Biochemist: The target is a bacterial acyltransferase: MSRIFKGSLRLWYYSVGFLFLKIVGYVPSYNLRRWVYRLFGVRIGNKSHIYMGTEIRSPSNIQIGTGTSIGHGAILDGRGGLLIGNNVNFSTGVWIWTAEHVVNSGDFVVRREPVYIQDHVWCSARVTILPGVTIGEGAVVAAGAVVTKDVEPYTIVGGVPAKKIGERSKNLQYTIAQHLPMI
The starting minibinder is: DERREALAEEFTDPSSPLYFIYLVAFDDSPELFQEFLDAAVAVAEDDDDELFEELRAIFMRGWRRKLR

This is the structural model for those sequences.
């Protein structure tokens, strides 16, 4: 009896915390958003920016390197573990999922698998990345792609499901300056 | 100091977006809230990863304590 009641209270507390982080995502101060995200467990390197409208799940399992920019309206799902490297650029509306229901399981089992985004990756607008994917260093994901399999370093992928459409020079080195919009 | 008092006012003001943090972790323990404010001032002066981990640990202690 008491254990069941306490379990319901804990679920309610976690739901309220998720809602709070979602509300904070719409506050037009990055300094406040970053501070709150870090308080709840997100590790965010120097000179990285997370723009407004970002949804965060399981923040303590999310690590973001230095110089990384995550555009407006992102989804960062840490339930299976999420590691985003240095100098990564996400355009608007990039969604990363690290948990999914197992198709044909009959009991709707949730499977959690980590996503790794290596250094210097560029994800264009409205890219979706599914659980268990590693995106190799320097890869580019074209706008609107749905990435279901690992992406080799320094390749360009696109489409649904994403497939290789080109290659990128391995000699590109850059540091993305933090974006300045007040949002 | 003035910074500590300003932070305390911001966290305890119901119209502040930071009020939720006070409410879920610290409203029942003035001692733990003072620990949190000290750590928050330290982070504001020099935002170093170890100092921020300490701040987070104090918050998580307050949050988890109230889940019991």
């Amino acid at each position: 009896m008491s254990r069941i009641f306490k379990g319901s209270l804990r679920l309610w507390y976690y739901s309220v915390g998720f809602l709070f982080l979602k509300i904070v995502g719409y506050v037009p101060s990055y300094n406040l958003r970053r501070w709150v995200y870090r308080l709840f467990g997100v590790r965010i390197g120097n000179k990285s920016h997370i723009y407004m409208g970002t949804e965060i799940r399981s923040p303590s399992n999310i690590q973001i390197g230095t110089g990384t920019s995550i555009g407006h309206g992102a989804i960062l799902d840490g339930r299976g573990g999420l590691l985003i490297g240095n100098n990564v650029n996400f355009s608007t509306g990039v969604w990363i999922w690290t948990a999914e229901h197992v198709v044909n399981s009959g009991d709707f089992v949730v499977r959690r698998e980590p996503v790794y985004i290596q250094d210097h990756v560029w994800c264009s607008a409205r890219v979706t990345i599914l659980p268990g994917v590693t995106i190799g260093e320097g890869a580019v994901v074209a706008a609107g792609a749905v990435v279901t399999k690992d992406v080799e370093p320094y390749t360009i992928v696109g489409g649904v499901p994403a497939k290789k459409i080109g290659e990128r020079s391995k000699n590109l080195q850059y540091t993305i300056a933090q974006h300045l919009p007040m949002i | 100091d003035e910074r500590r008092e300003a932070l305390a006012e911001e966290f305890t003001d119901p119209s502040s977006p930071l009020y939720f943090i006070y409410l879920v972790a610290f409203d029942d323990s003035p001692e733990l809230f003072q620990e949190f404010l000290d750590a928050a001032v330290a982070v504001a002066e020099d935002d170093d990863d170890e100092l921020f981990e300490e701040l987070r640990a104090i918050f998580m202690r307050g949050w988890r304590r109230k889940l019991r």

Structural biologist: Every structure and binding outcome here comes from computation rather than experiment.

Biochemist: Would a binder with p.Ile21Met and p.Phe36Ala bind better or worse than the starting template?

Structural biologist: Far worse, by prediction. Binder Ile21 rests against target Phe20 and Leu39, and binder Phe36 also meets that leucine. The mutant cannot be placed reliably. A flexible methionine and a missing ring may loosen this hydrophobic cluster.

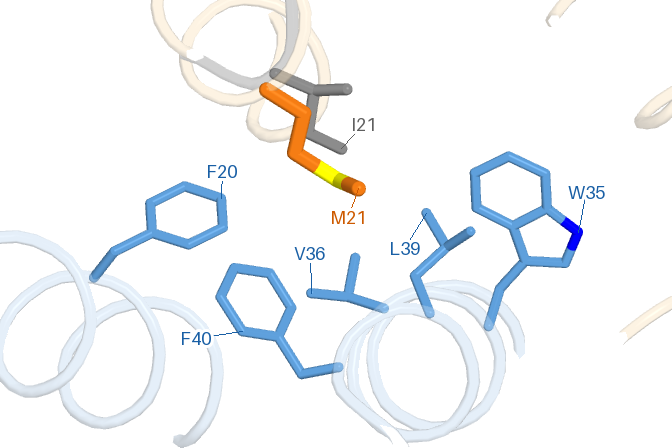
Binder p.Ile21Met near target Phe20 and Leu39, with the old side chain gray, the new orange and target residues blue. Throughout, dashed lines are the polar contacts of just the one model drawn; the text goes by what most predictions agree on, which may be fewer bonds.

Biochemist: What affinity change is expected for p.Asp48Thr with p.Phe52Met?

Structural biologist: A predicted increase, so this becomes the template. Binder Met52 keeps the ring's contacts with target Trp35, Arg38 and Leu39, while binder Thr48 now grazes that arginine. Binder Arg56 gains packing and a backbone hydrogen bond at target Phe40, though binder Glu53 loses its salt bridge to target Arg43. Methionine's flexibility may help the helix settle.

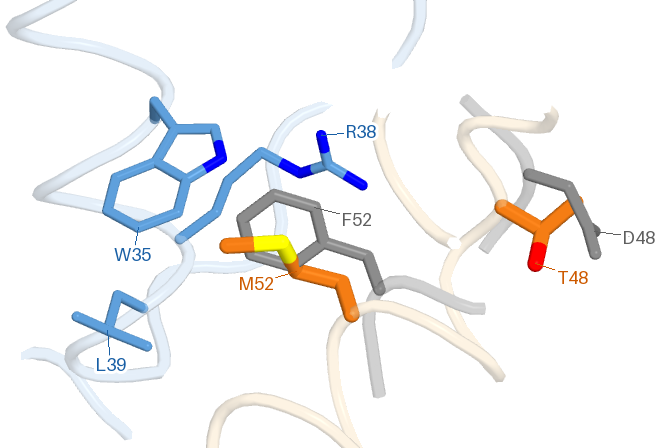
Binder p.Phe52Met and p.Asp48Thr with target Trp35, Arg38 and Leu39.

Biochemist: After p.Phe20Met and p.Arg56Met, how well does it bind?

Structural biologist: Probably much less well, with no dependable binding mode predicted. In the template, binder Phe20 covers target Val16 and Phe20, and binder Arg56 hydrogen-bonds to the backbone of target Leu39 and Phe40. Methionine's side chain cannot donate those bonds, which may contribute.

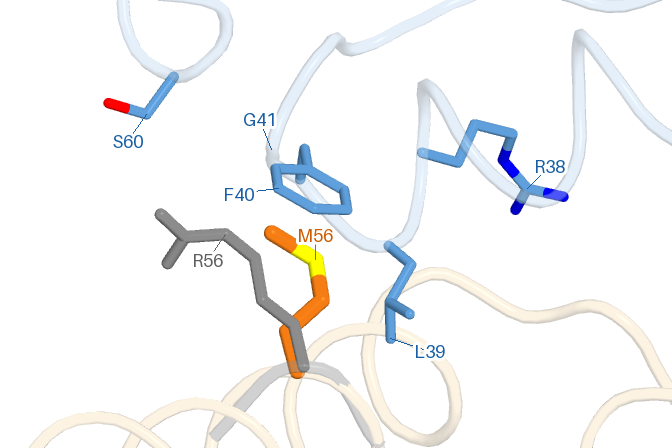
Binder p.Arg56Met, overlaid on the template pose, near target Leu39, Phe40 and Gly41.

Biochemist: Would p.Asp47Asn with p.Arg56Trp bind better or worse than the template?

Structural biologist: Much worse in the modelling, which leaves its placement uncertain. Asparagine removes the charge pairing binder Asp47 with target Arg38, and a rigid tryptophan probably cannot reproduce arginine's hold on the target backbone.

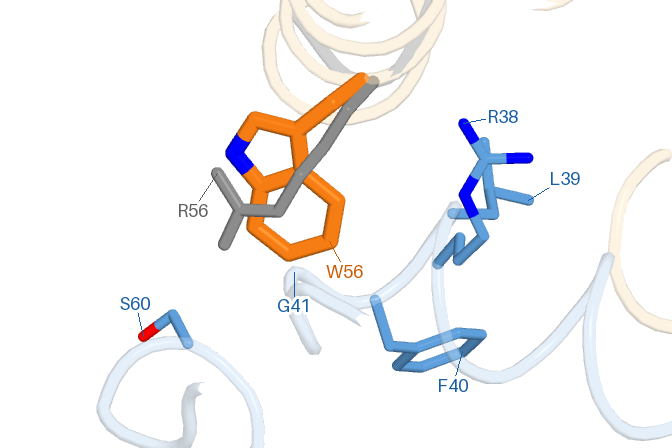
Binder p.Arg56Trp, overlaid on the template pose, near target Arg38, Leu39 and Phe40.

Biochemist: How should affinity change with p.Glu53Asp and p.Arg68Gln?

Structural biologist: It is predicted to rise, and both substitutions join the template. Binder Asp53 forms a salt bridge with target Arg43, which the glutamate only brushes, so the shorter acid may position its charge better. Binder residue 68 trades a glancing contact with target Arg10 for one with Lys6. Removing positive charge near those basic residues could also help.

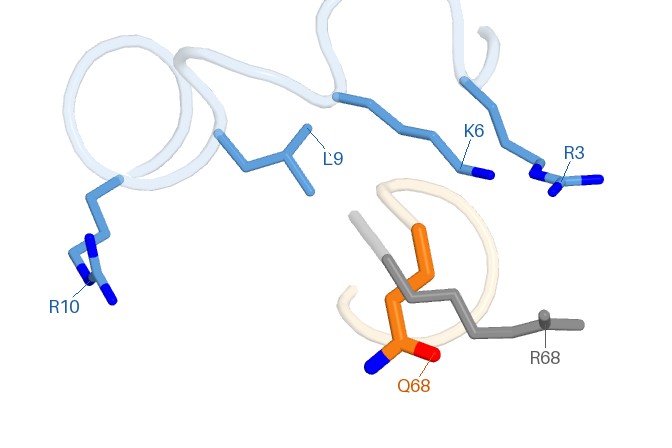
Binder p.Arg68Gln near target Lys6 and Arg10.

Biochemist: How well does it bind after p.Leu18Trp and p.Leu67Ile?

Structural biologist: Far less well, the prediction suggests. Binder Trp18 still meets target Leu32 and Trp35, and binder Ile67 keeps target Tyr13 while adding Val16 and a backbone hydrogen bond with Trp12. However, binder Phe20, Ile21 and Asp47 lose target Val16, Phe20 and Arg34, respectively. The local gains seem to cost the wider fit.

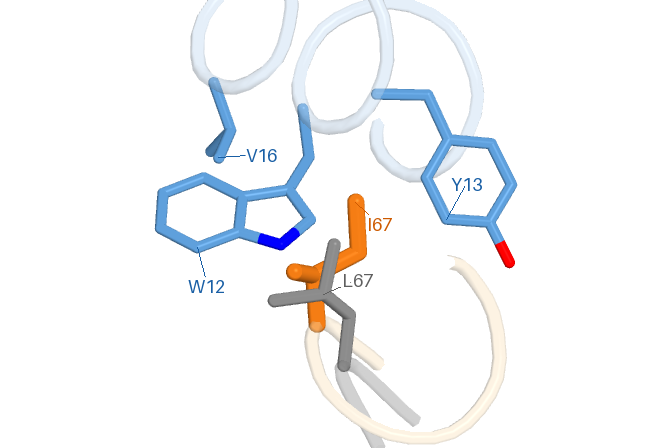
Binder p.Leu67Ile near target Trp12, Tyr13 and Val16, with the template overlaid on the mutant pose.

Biochemist: Is p.Asp53Tyr with p.Arg56Tyr better or worse?

Structural biologist: Predicted binding is far worse, and no convincing arrangement emerges. Tyrosine lacks the charge that pairs with target Arg43, and probably cannot mimic arginine's bonds to the backbone of target Leu39 and Phe40.

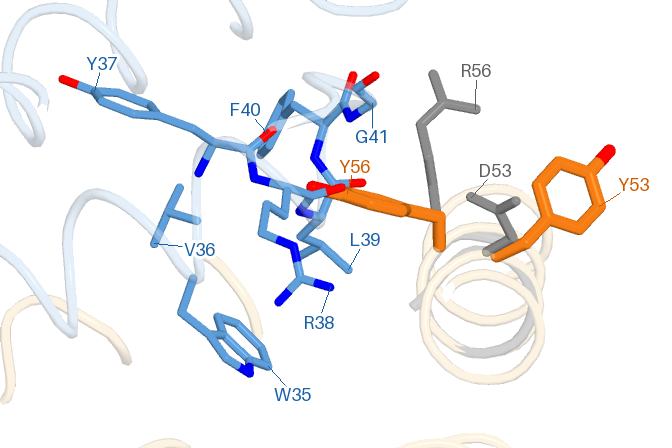
Binder p.Arg56Tyr and p.Asp53Tyr, overlaid on the template pose, near target Arg38, Leu39 and Phe40.

Biochemist: What is the expected effect of p.Pro17Met and p.Ile21Met on affinity?

Structural biologist: A large computed decrease. Both methionines keep the old contacts, with binder Met17 adding target Val24 and binder Met21 adding target Trp35. Yet binder Asp47 loses its salt bridge to target Arg34, and binder Arg56 leaves target Gly41. The added hydrophobic contact apparently does not compensate.

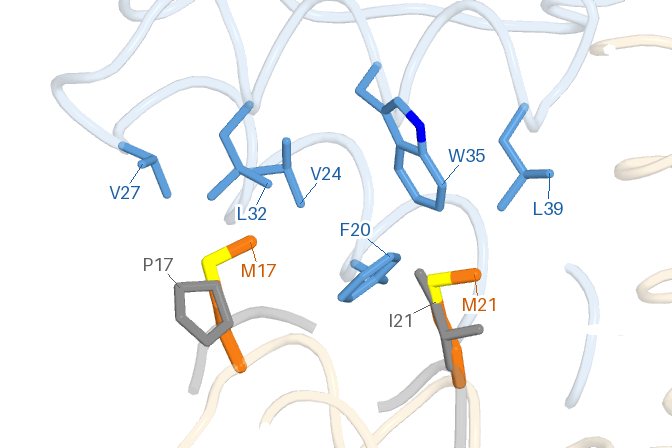
Binder p.Pro17Met and p.Ile21Met with target Phe20, Val24, Trp35 and Leu39.

Biochemist: And how is binding after p.Met52Glu and p.Lys66Asn?

Structural biologist: Probably much weaker, with no trustworthy complex predicted. Binder Lys66 has no stable target contact, whereas binder Met52 lies against target Arg38 and Leu39. Glutamate might seem to suit the arginine, but burying a charge beside the leucine could cost more.

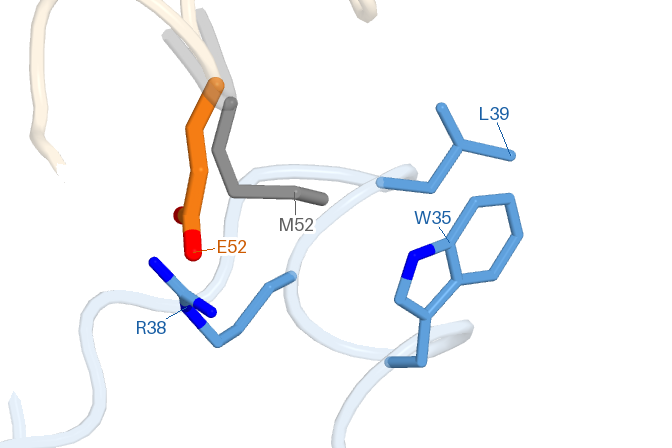
Binder p.Met52Glu, overlaid on the template pose, near target Trp35, Arg38 and Leu39.

Biochemist: Would p.Pro17Ile with p.Leu67Ala bind better or worse?

Structural biologist: Better, as modelled, and both carry forward. Binder residue 17 moves from target Val27 and Leu32 to Val24, while binder residue 67 gives up target Tyr13 and just skims Leu9. Isoleucine suits a nonpolar patch and alanine favors helices, but the contacts alone do not explain the gain.

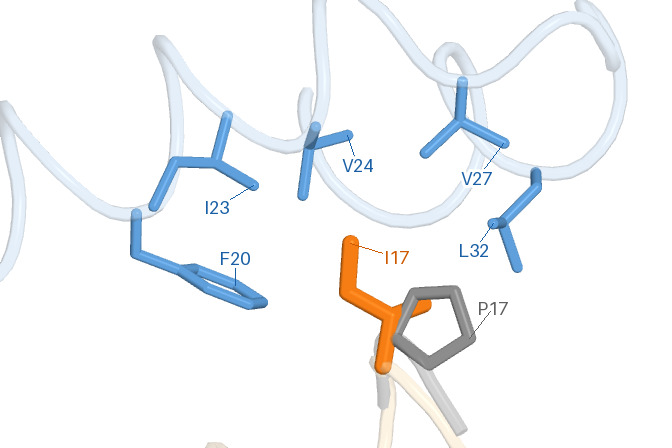
Binder p.Pro17Ile near target Val24, Val27 and Leu32.

Biochemist: What affinity change should p.Leu18Tyr and p.Phe36Ser bring?

Structural biologist: A steep predicted drop, with the docking unresolved. Binder Leu18 sits against target Leu32, where tyrosine may be too bulky. Binder Phe36 only brushes target Trp35 and Leu39, but its ring might support the binder's own fold.

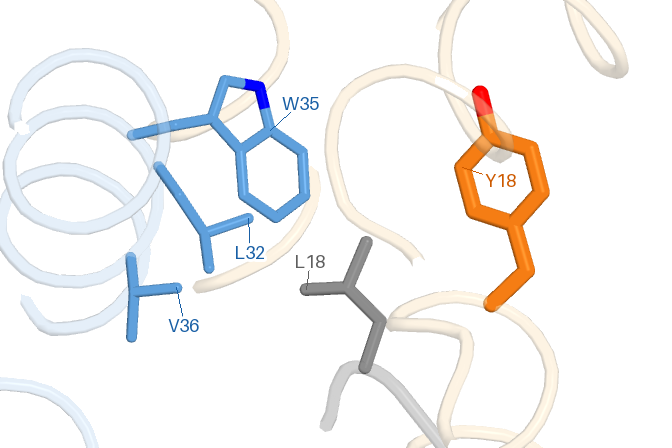
Binder p.Leu18Tyr, overlaid on the template pose, near target Leu32 and Trp35.

Biochemist: After p.Leu23Asp and p.Met60Arg, how well does it bind?

Structural biologist: Much less well is the expectation, and its position is unclear. Neither original residue consistently touches the target in the template, so direct contacts offer no explanation. Replacing hydrophobic side chains with charges might disturb the fold or the neighboring interface.

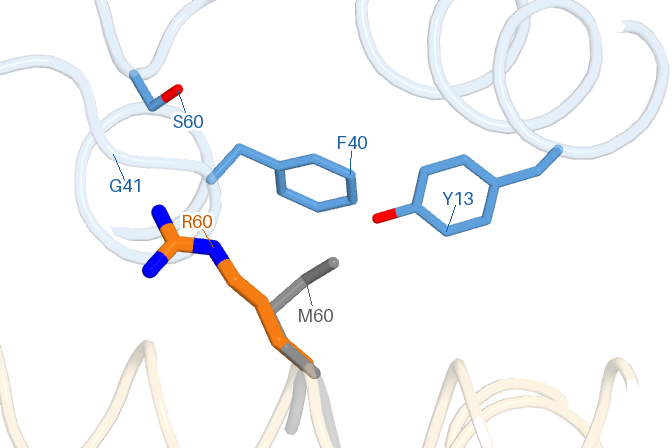
Binder p.Met60Arg, overlaid on the template pose, near target Tyr13 and Phe40.

Biochemist: Is the p.Ile17Met and p.Trp63Ala mutant better or worse than the template?

Structural biologist: Far worse by computation, without a reliable placement. Binder Ile17 touches target Val24, while binder Trp63 spans target Tyr13, Gly17 and Phe40. Glycine leaves room for a broad ring, and alanine probably leaves that hollow empty.

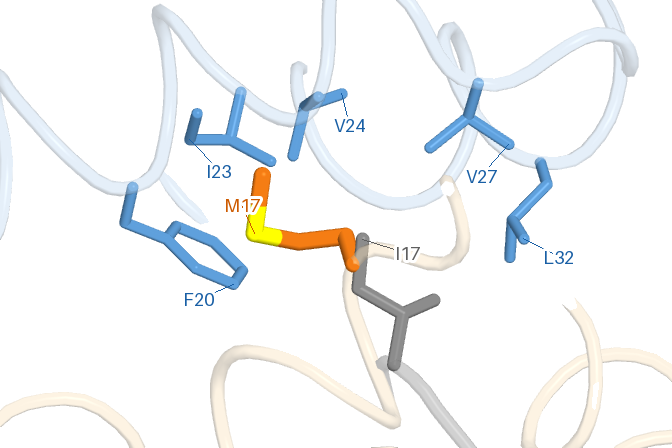
Binder p.Ile17Met near target Phe20, Val24 and Val27.

Biochemist: What happens to expected affinity when p.Ile17Met comes with p.Asp53Leu?

Structural biologist: It is predicted to fall sharply. Binder Met17 reaches target Phe20 and Val27 as well as Val24, but binder Leu53 cannot pair with target Arg43. The binder shifts, losing its Asp49 salt bridge to target Arg38 and its Arg56 hydrogen bond to target Leu39. The missing acid is a plausible cause, though neither substitution is tested alone.

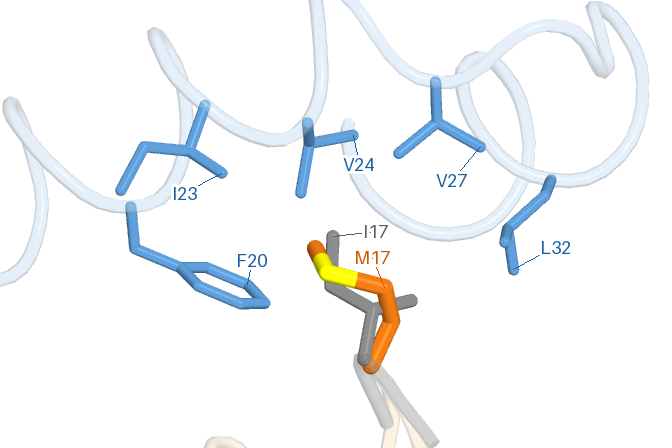
Binder p.Ile17Met beside target Phe20, Val24 and Val27.

Biochemist: How well does it bind with p.Phe20Ile and p.Ile21Trp?

Structural biologist: Probably far less well, as the prediction finds no credible fit. Binder Phe20 and Ile21 together cover target Val16, Phe20 and Leu39. Shrinking one and enlarging the other preserves hydrophobicity but likely spoils the matching shape.

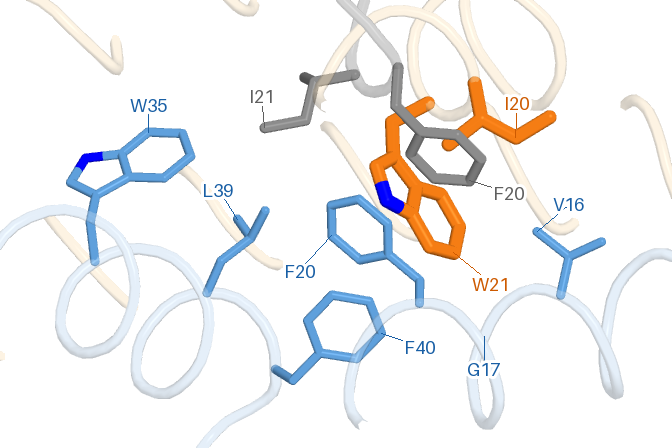
Binder p.Ile21Trp and p.Phe20Ile with target Val16, Phe20 and Leu39.

Biochemist: Would p.Phe20Trp with p.Phe59Tyr do better or worse?

Structural biologist: Much worse, in predicted binding. Binder Trp20 retains target Val16 and Phe20, and binder Tyr59 retains target Leu39 and Phe40. However, binder Trp63 leaves target Gly17 and Phe40 and picks up Tyr14. The larger ring or the added hydroxyl may displace it from its hollow.

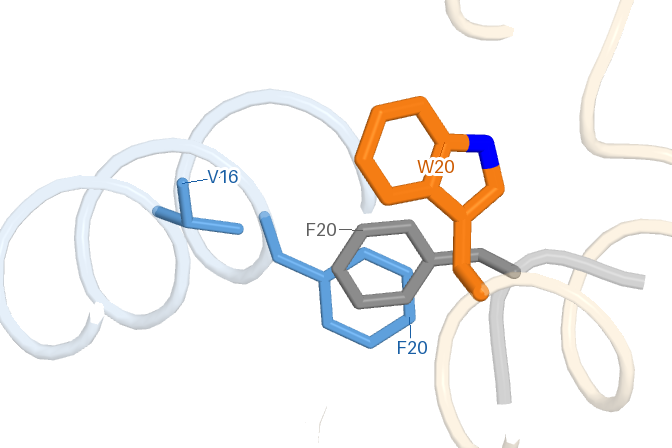
Binder p.Phe20Trp with target Val16 and Phe20.

Biochemist: What affinity change is expected from p.Asp1Ser and p.Leu23Tyr?

Structural biologist: A large modelled decrease. Neither position steadily contacts the target before or after, so the effect seems indirect. Binder Phe11 and Leu18 surrender target Trp35 and Leu32 to binder Ile21 and Ile17, and binder Ile21 loses target Phe20, suggesting rearranged helices.

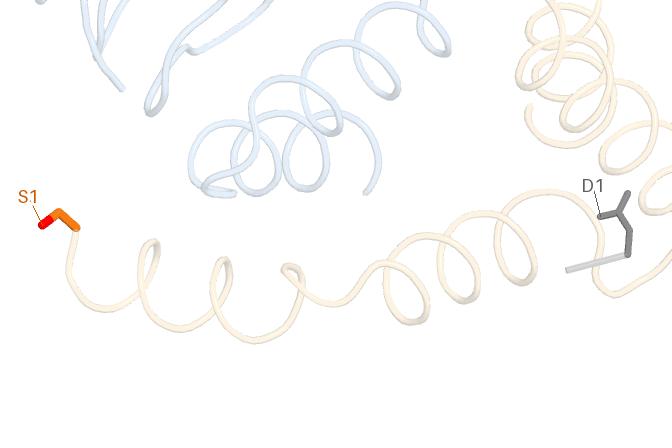
Binder p.Asp1Ser, with the template overlaid on the mutant pose and no target residue near enough to draw.

Biochemist: After p.Leu7Phe and p.Ala67Val, how well does it bind?

Structural biologist: Far less well, according to the prediction. Binder Val67 engages target Tyr13 and Arg10, whereas alanine only skims target Leu9. Binder residue 7 still lacks a steady target contact, yet binder Phe11, Ile17 and Leu18 lose target Trp35, Val24 and Leu32. New contacts, including binder Phe11 with target Ile23, apparently fail to compensate.

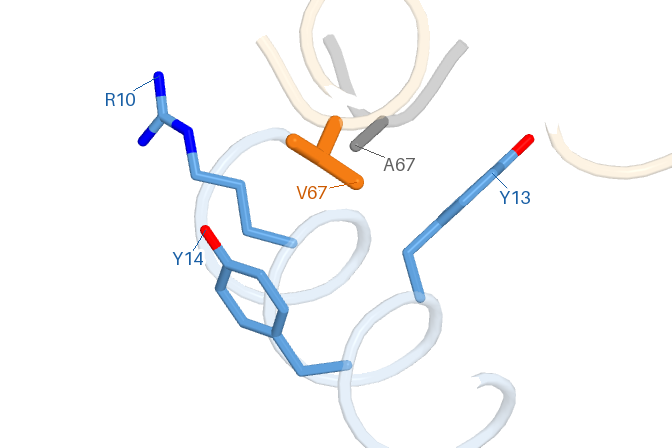
Binder p.Ala67Val near target Arg10 and Tyr13, with the template overlaid on the mutant pose.

Biochemist: Which design comes out best overall?

Structural biologist: The one carrying p.Pro17Ile, p.Asp48Thr, p.Phe52Met, p.Glu53Asp, p.Leu67Ala and p.Arg68Gln. Its interface is confidently modelled, and it is predicted to bind far better than the start: DERREALAEEFTDPSSILYFIYLVAFDDSPELFQEFLDAAVAVAEDDTDELMDELRAIFMRGWRRKAQ

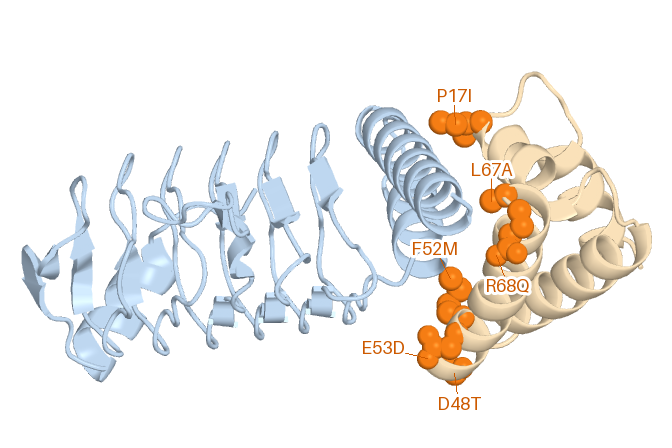
The final complex, with the target pale blue, the binder pale orange and side chains that differ from the start as orange spheres.

Biochemist: So what does this target want from a binder?

Structural biologist: The predictions favor a closely fitted hydrophobic face. Binder Phe11, Ile17, Leu18, Phe20 and Ile21 cover target Val16, Phe20, Val24, Leu32, Trp35 and Leu39. Binder Met52, Leu55 and Phe59 gather around target Leu39, and binder Trp63 lays a large ring over target Gly17.

Alongside, they favor acids at binder positions 47, 49 and 53, facing target Arg34, Arg38 and Arg43, and arginine at binder position 56 to bond with the target backbone. Small or neutral side chains suffice at binder positions 67 and 68.

Because the substitutions come in pairs, individual preferences remain inferences. Still, the predictions argue against replacing that arginine, removing those acids, adding charge at hydrophobic positions, or reshaping binder residues 18, 20, 21 and 63. Even binder Leu23 and Phe36, with little direct contact, seem worth keeping, and a new contact is often a poor trade for the established fit.